Substitutions in a nanobody modelled against acetolactate synthase

The target is acetolactate synthase from Marivivens, possibly a single domain of it: MPSGLSVTLHEVIAEEGLTRFRFIAPAIADLDYADVSADIATLCETVAIPSLDEGVEQVVISLSAEIVPFGETAPEITQFFDPFVIEDGRCMWEPF

The starting binder is a nanobody: QVQLVESGGGLVQAGGSLRLSCAASGFTLSGGMVWWYRQAPGKEREWVAAIIISSGSTWYADSVKGRFTISRDNAKNTVYLQMNSLKPEDTAVYYCNVQPLGGGEKVSEYWGQGTQVTVSA

Folding the sequences together gives this model.
Amino acid sequence: MPSGLSVTLHEVIAEEGLTRFRFIAPAIADLDYADVSADIATLCETVAIPSLDEGVEQVVISLSAEIVPFGETAPEITQFFDPFVIEDGRCMWEPF
Amino acid sequence: QVQLVESGGGLVQAGGSLRLSCAASGFTLSGGMVWWYRQAPGKEREWVAAIIISSGSTWYADSVKGRFTISRDNAKNTVYLQMNSLKPEDTAVYYCNVQPLGGGEKVSEYWGQGTQVTVSA
Repeated sequence: MPSGLSVTLHEVIAEEGLTRFRFIAPAIADLDYADVSADIATLCETVAIPSLDEGVEQVVISLSAEIVPFGETAPEITQFFDPFVIEDGRCMWEPF
Repeated sequence: QVQLVESGGGLVQAGGSLRLSCAASGFTLSGGMVWWYRQAPGKEREWVAAIIISSGSTWYADSVKGRFTISRDNAKNTVYLQMNSLKPEDTAVYYCNVQPLGGGEKVSEYWGQGTQVTVSA
């Protein structure tokens, strides 16, 4: 990873037109988003893009310091999320 | 105390309308994405609508496009889901979910406890 971060893909949730790639990275408990933003973008391009089904237009990449089951709140666990729109086989990060 | 609270659910006849609210307390929604999910008995939870609070950009699942509208009121720290032309298959518990976007704040994802929507034939 660009930051030297160690990440493990924990879960892929395929939804209609959207796929969530959920990673575990224990070291983020001590980091801020600015420390890992490039890593998240890299994971979208290198892990998500090759794995996408046809017709998926959106990807959400998440990092979590520990496993949190989807649908549960764990306020003590550090997490980061970034949405991407898939355009021409590329991850386009755009908050708008 | 940090929490998300959904409200506005209820029983409605097919073709009717409801407006759901998702109000945040103890934090501001301004740095996040808000999603509405629903879960019918015996089914997996599925997304229906999302909004990026800062930009107002919205997305909808195909099953609700043209019928549901997600919106925000930043002054009230609240997101709404306007549901029109309701169908019995829209019957579910509706959950709001906040996923923090970047911006230097260490916040975890939050889920509300859900509000029941029942659409009778």

The site lies mostly on the target's strands and neighbouring loops. Target R20 and E15 form hydrogen bonds with binder Y37, nonpolar L18, V60, F81 and P83 offer surfaces to cover, and a loop running from F70 to T78 meets the end of the binder's CDR3. Residues are numbered sequentially along each chain, not by an antibody scheme.

Every structure and binding outcome here comes from computation rather than experiment. Each trial modifies the best design so far, called the reference.

In CDR2, binder W59 rests against target Q58. How does W59F affect binding compared with the reference?

Prediction: It probably matches the reference, which stays as it is. The phenylalanine keeps the contact with Q58 and also reaches target E94, suggesting that tryptophan's larger ring is dispensable.

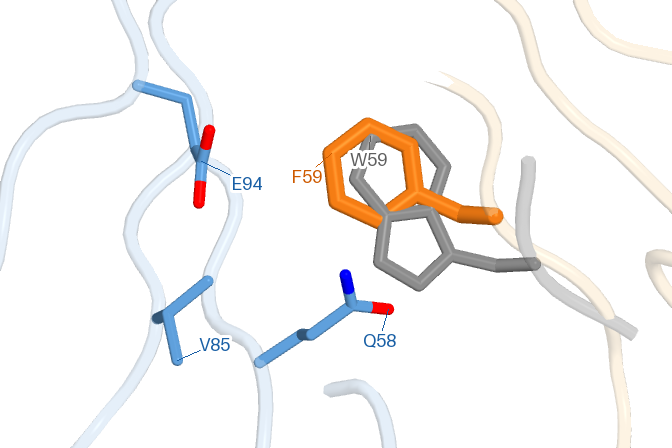
W59F near target Q58, V85 and E94, with the old side chain gray, the new one orange and target residues blue. The close-ups each come from a single predicted structure, whose polar contacts are dashed; the text counts only contacts that most of the models share.

In CDR3, binder Q99 hydrogen-bonds to target R20, and binder E109 bonds through its backbone to target Q79. Both lie against target F81. Does Q99E+E109N leave binding unchanged?

Prediction: No, binding goes up, and this becomes the reference. E99 forms a salt bridge with R20, while N109 keeps F81 but loses Q79. Binder W47 and G102 gain backbone bonds to target E15 and F81, respectively, though binder K106 and S108 give up bonds. Pairing an acid with the arginine plausibly helps, but this trial cannot divide the credit.

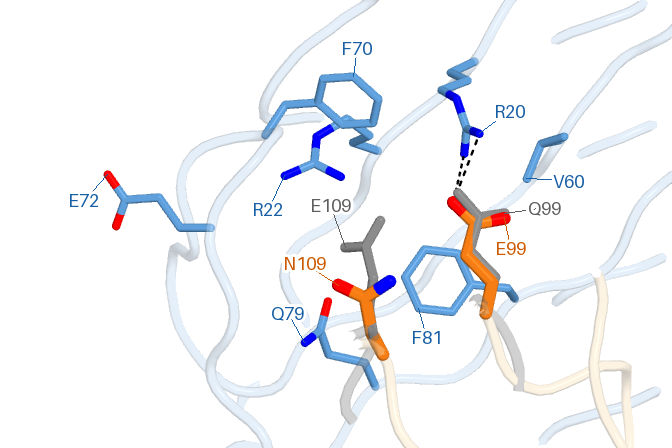
Q99E+E109N with target R20, R22, Q79 and F81.

Binder N109 now touches target F81, and its neighbour Y110 lies against target T73 and P75. How does N109E+Y110L stack up against the reference?

Prediction: Behind it. E109 gains a salt bridge with target R22 and recovers the bond to Q79, but L110 only grazes T73, and the new backbone bonds of binder W47 and G102 disappear. Those losses may outweigh the added charge pair.

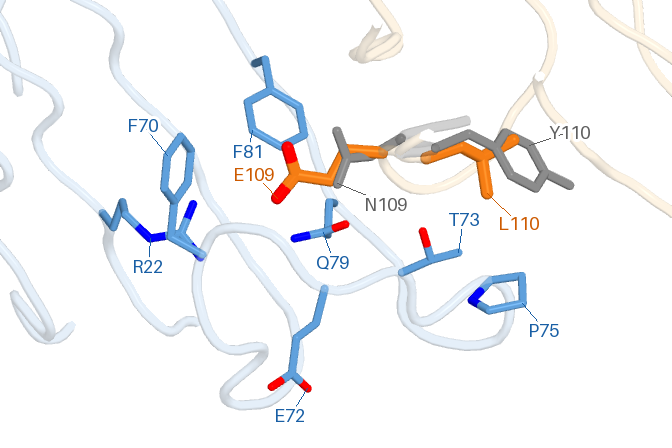
N109E+Y110L with target R22, T73, P75, Q79 and F81.

Taken alone, does Y110L, which removes the ring beside target T73 and P75, favour binding or disfavour it?

Prediction: Neither, it seems, and the tyrosine stays. Leucine holds on to T73 and lets go of P75 at no evident cost. This points to N109E as the likelier cause of the previous drop.

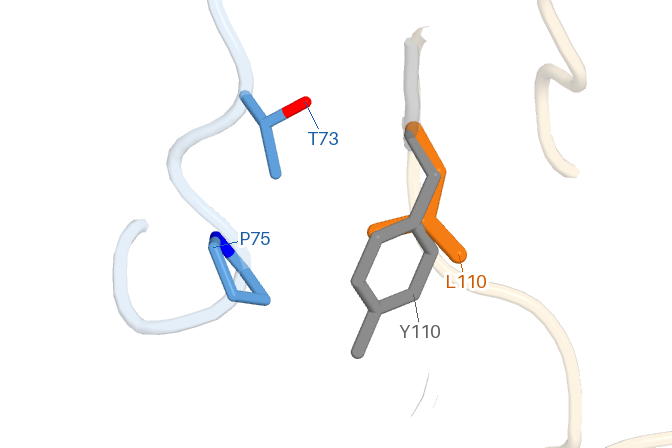
Y110L beside target T73 and P75.

Binder E105, in CDR3, has no lasting contact with the target. Does E105P weaken or strengthen binding?

Prediction: Neither; it is steady, and the reference is unchanged. Proline makes no lasting contact either. Its ring restricts the backbone, but the loop appears to accept that here without benefit.

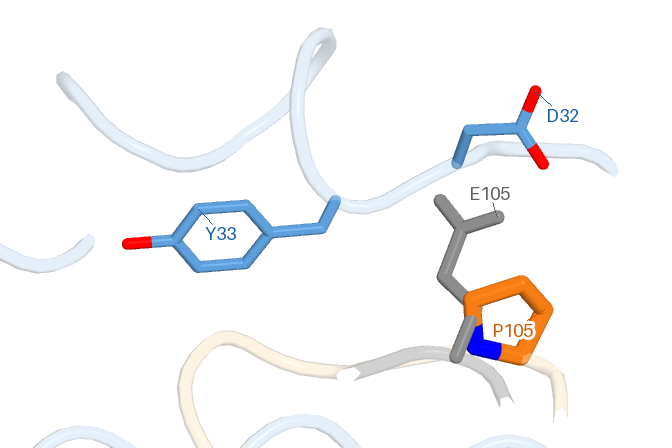
E105P near target D32 and Y33.

Also in CDR3, binder G103 brushes target Y33, and binder S108 sits against target P75. Is G103A+S108A an upgrade or a downgrade?

Prediction: Neither; a sideways move that is not kept. A103 meets Y33 more fully and A108 retains P75, while binder W59 loses target Q58 and binder G102 loses its bond to target F81. The gains and losses may cancel.

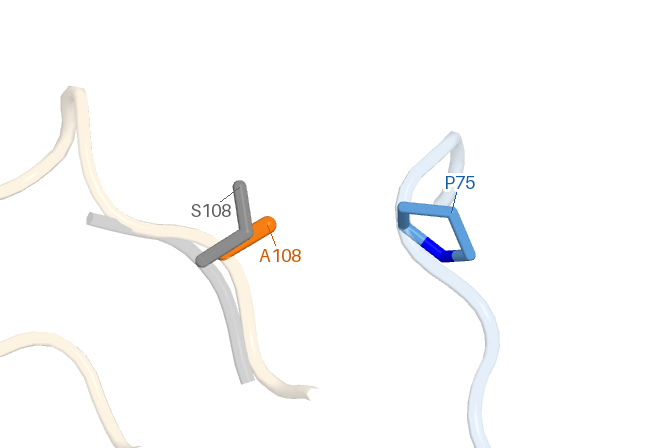
The S108A substitution beside target P75.

Binder E99 pairs with target R20 and touches F81, while binder L101 covers target P83. How does E99F+L101W compare with the reference?

Prediction: It probably underperforms by a wide margin. The model finds no reliable binding arrangement, so new contacts cannot be read. Losing the salt bridge and crowding in two aromatic side chains are both plausible causes.

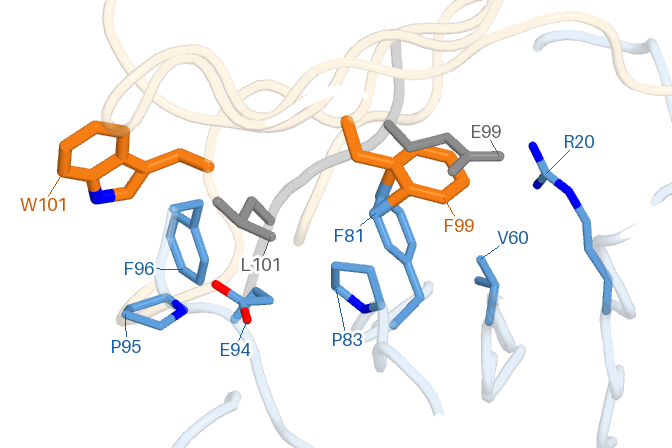
E99F+L101W with target R20, V60, F81 and P83.

Binder S54, in CDR2, makes no persistent contact, whereas binder N109 touches target F81. Does S54Q+N109I leave binding unchanged?

Prediction: No, binding goes down. Q54 remains out of contact, I109 touches target Q79 and F81, and binder S108 regains a hydrogen bond to target P75. These contacts do not explain the decline, and neither substitution can be singled out.

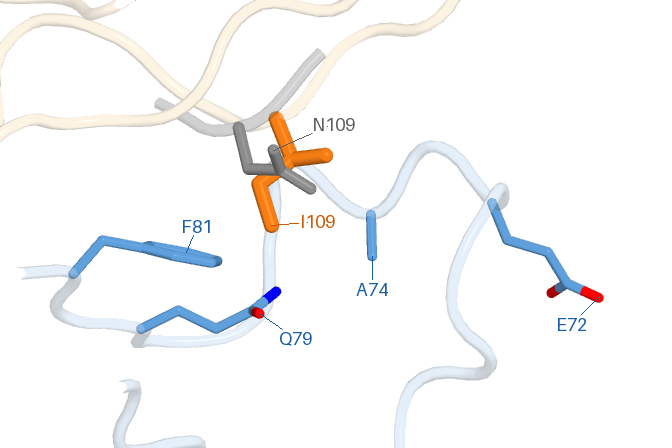
The N109I substitution with target Q79 and F81.

In CDR1, binder W35 covers target L18 and V60, while binder E105 has no regular partner. How does W35E+E105N stack up against the reference?

Prediction: Far behind it, with no dependable model of the complex. Since position 105 tolerated proline, suspicion falls on W35E, which puts a charge where a large ring covered a nonpolar patch. It is not tested alone, however.

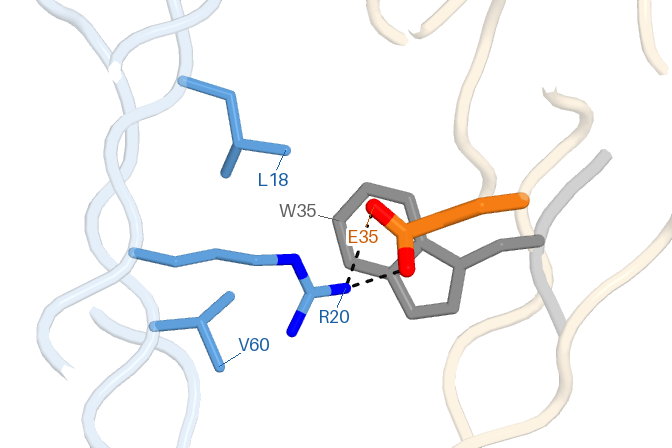
The W35E substitution with target L18, R20 and V60.

In the current reference, binder W59 both touches and hydrogen-bonds to target Q58. Does W59T favour binding or disfavour it?

Prediction: Favours it, and T59 is carried forward. Threonine preserves both interactions with Q58 and adds contact with F96, the target's last residue, which now also meets binder W35, A50 and I52. The small side chain probably makes room for F96 to settle in, which the still bulky phenylalanine tried earlier would not.

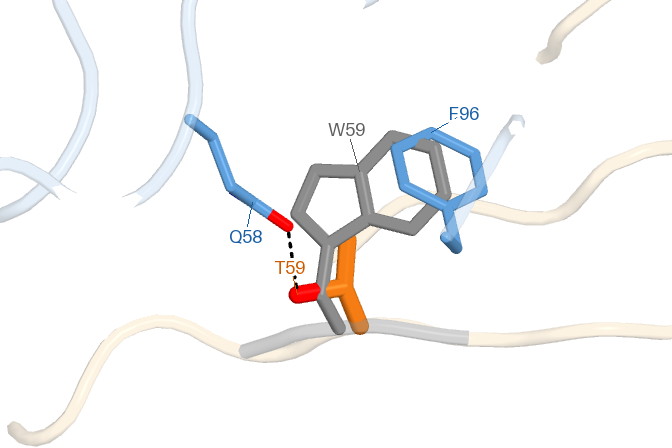
W59T with target Q58 and F96.

Binder W35 now touches target L18, V60 and F96, and the backbone of binder G102 bonds to target F81 and D82. Does W35M+G102Y weaken or strengthen binding?

Prediction: Weakens it greatly, leaving no trustworthy arrangement to inspect. Methionine is nonpolar but may not fill the space of tryptophan, and tyrosine may not fit where glycine brings the backbone close to the target. Either could be responsible.

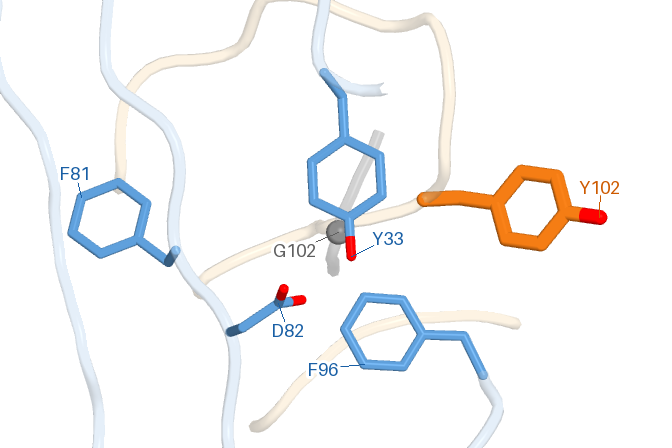
The G102Y substitution with target Y33, F81, D82 and F96.

With T59 in place, binder N109 still touches target F81, and Y110 still meets T73 and P75. Is N109E+Y110L an upgrade or a downgrade in this setting?

Prediction: A downgrade. E109 again bonds to target R22 and Q79, and L110 scarcely reaches T73. Binder W47 loses its backbone bond to target E15, and binder L101 loses contacts it had acquired with target W93 and P95. The local gain seems to carry a cost elsewhere.

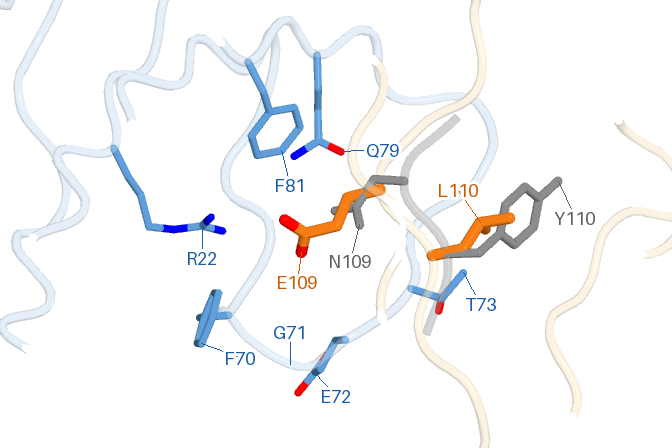
N109E+Y110L with target R22, T73, Q79 and F81.

How does N109E alone, replacing the asparagine against target F81, compare with the reference?

Prediction: It probably underperforms. Glutamate forms the R22 salt bridge and hydrogen bonds to target Q79, yet binder W47 and L101 suffer the same losses. N109E is therefore enough to cause a drop, perhaps because engaging R22 pulls the binder from a better fit.

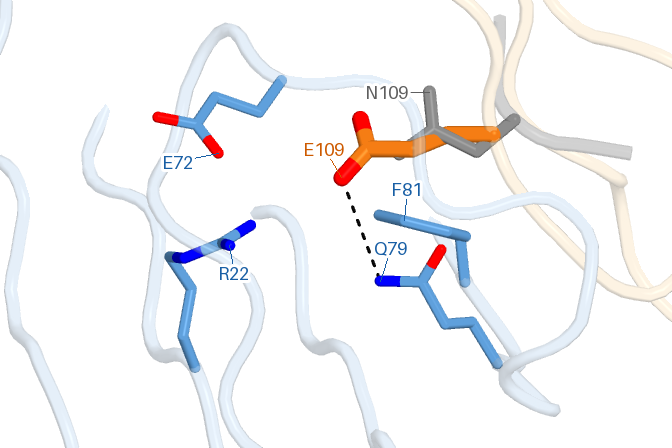
N109E with target R22, Q79 and F81.

Binder E99 has its salt bridge to target R20, and both it and N109 touch target F81. Does E99R+N109E leave binding unchanged?

Prediction: No, binding falls sharply. The binder shifts: R99 pairs with target D82, E109 pairs with R22, and binder W35 leaves target L18 and F96 for Q58, F81 and P83. The drop exceeds that of N109E alone, suggesting that a positive charge facing R20 displaces the interface.

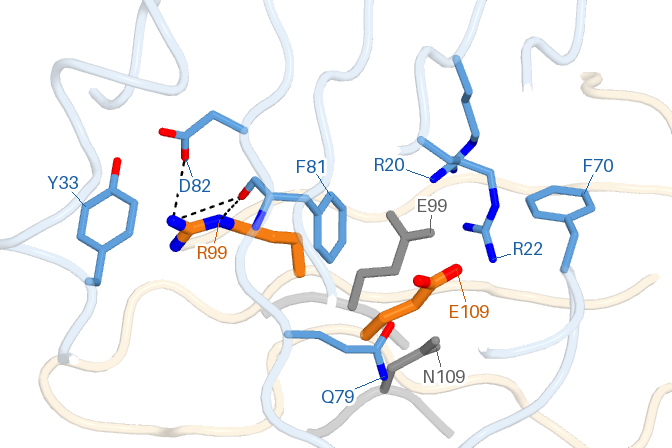
E99R+N109E with target R20, R22, F81 and D82.

Binder E105 still lacks a stable contact, and N109 lies against target F81. How does E105P+N109E stack up against the reference?

Prediction: Ahead of it, and both substitutions are kept. P105 meets target D30 and L31, while E109 bonds to Q79 without the R22 salt bridge. Binder K106 touches target E76 and bonds to T78, and binder V107 pairs backbone to backbone with Q79. Binder L101 loses W93 and P95, and G102 loses its bond to F81.

N109E alone was unfavourable, and E105P was neutral in an earlier reference, so the benefit appears to depend on context. Proline may hold CDR3 in a shape that suits both the glutamate and the target's backbone.

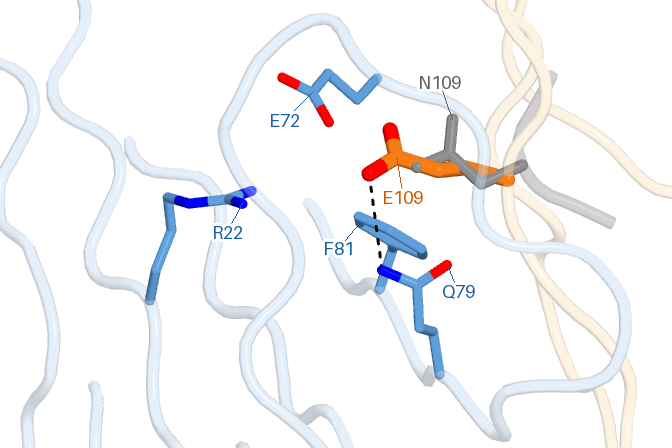
The N109E substitution with target R22, E72, Q79 and F81.

Binder S57, in CDR2, lightly touches target P95 and F96, and binder G103 skims target D32, Y33 and F80. Does S57G+G103A favour binding or disfavour it?

Prediction: Disfavours it. G57 only brushes F96, and A103 only Y33. Binder P105 loses target D30 and L31, and binder K106 loses E76. Alanine, tolerated earlier alongside S108A, may disturb the reshaped loop, although S57G could also contribute.

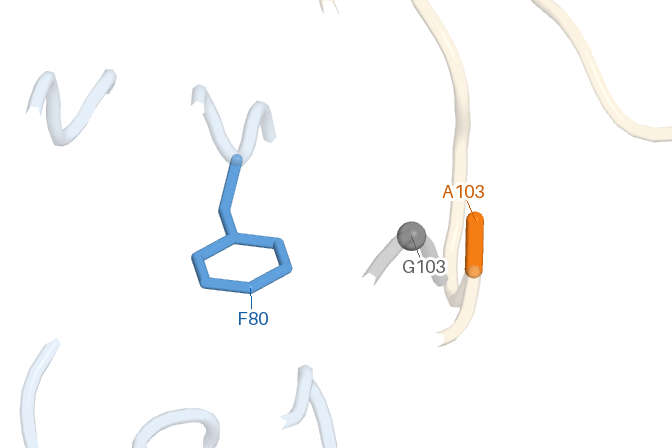
The G103A substitution near target F80.

The best design carries W59T, Q99E and E105P, with position 109 back at its original glutamate. It is predicted to bind far better than the start, with a confidently modelled interface: QVQLVESGGGLVQAGGSLRLSCAASGFTLSGGMVWWYRQAPGKEREWVAAIIISSGSTTYADSVKGRFTISRDNAKNTVYLQMNSLKPEDTAVYYCNVEPLGGGPKVSEYWGQGTQVTVSA

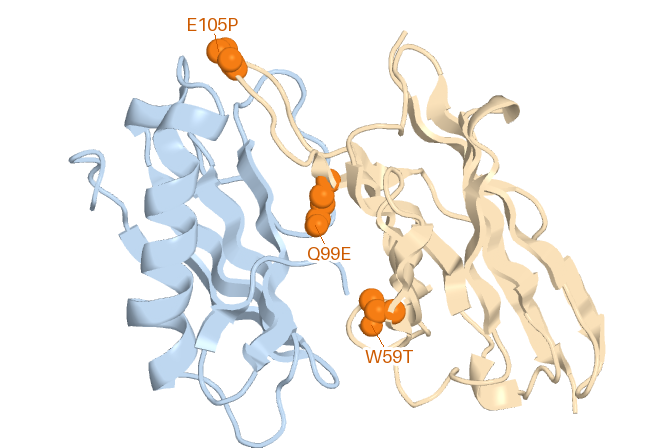
The final complex, with the target pale blue, the binder pale orange and side chains that differ from the start as orange spheres.

For this target, the predictions favour an acid at binder position 99 facing target R20, tryptophan at 35 over target L18 and V60, and a small polar residue at 59 that bonds to Q58 while leaving room for F96. In CDR3, they favour proline at 105 together with glutamate at 109, with the loop bonded along target T78 and Q79 and resting on F81. Binder Y37, W47 and W111 anchor the framework at target E15, R20 and the F70 loop, though they are never varied. Position 110 accepts leucine as well as tyrosine.

The predictions argue against a positive charge at 99 and, on evidence from paired substitutions only, against replacing W35, adding bulky rings from 99 to 102, or enlarging G103 in the final loop. They also discourage pursuing a salt bridge with target R22, since every variant that forms one falls behind its reference.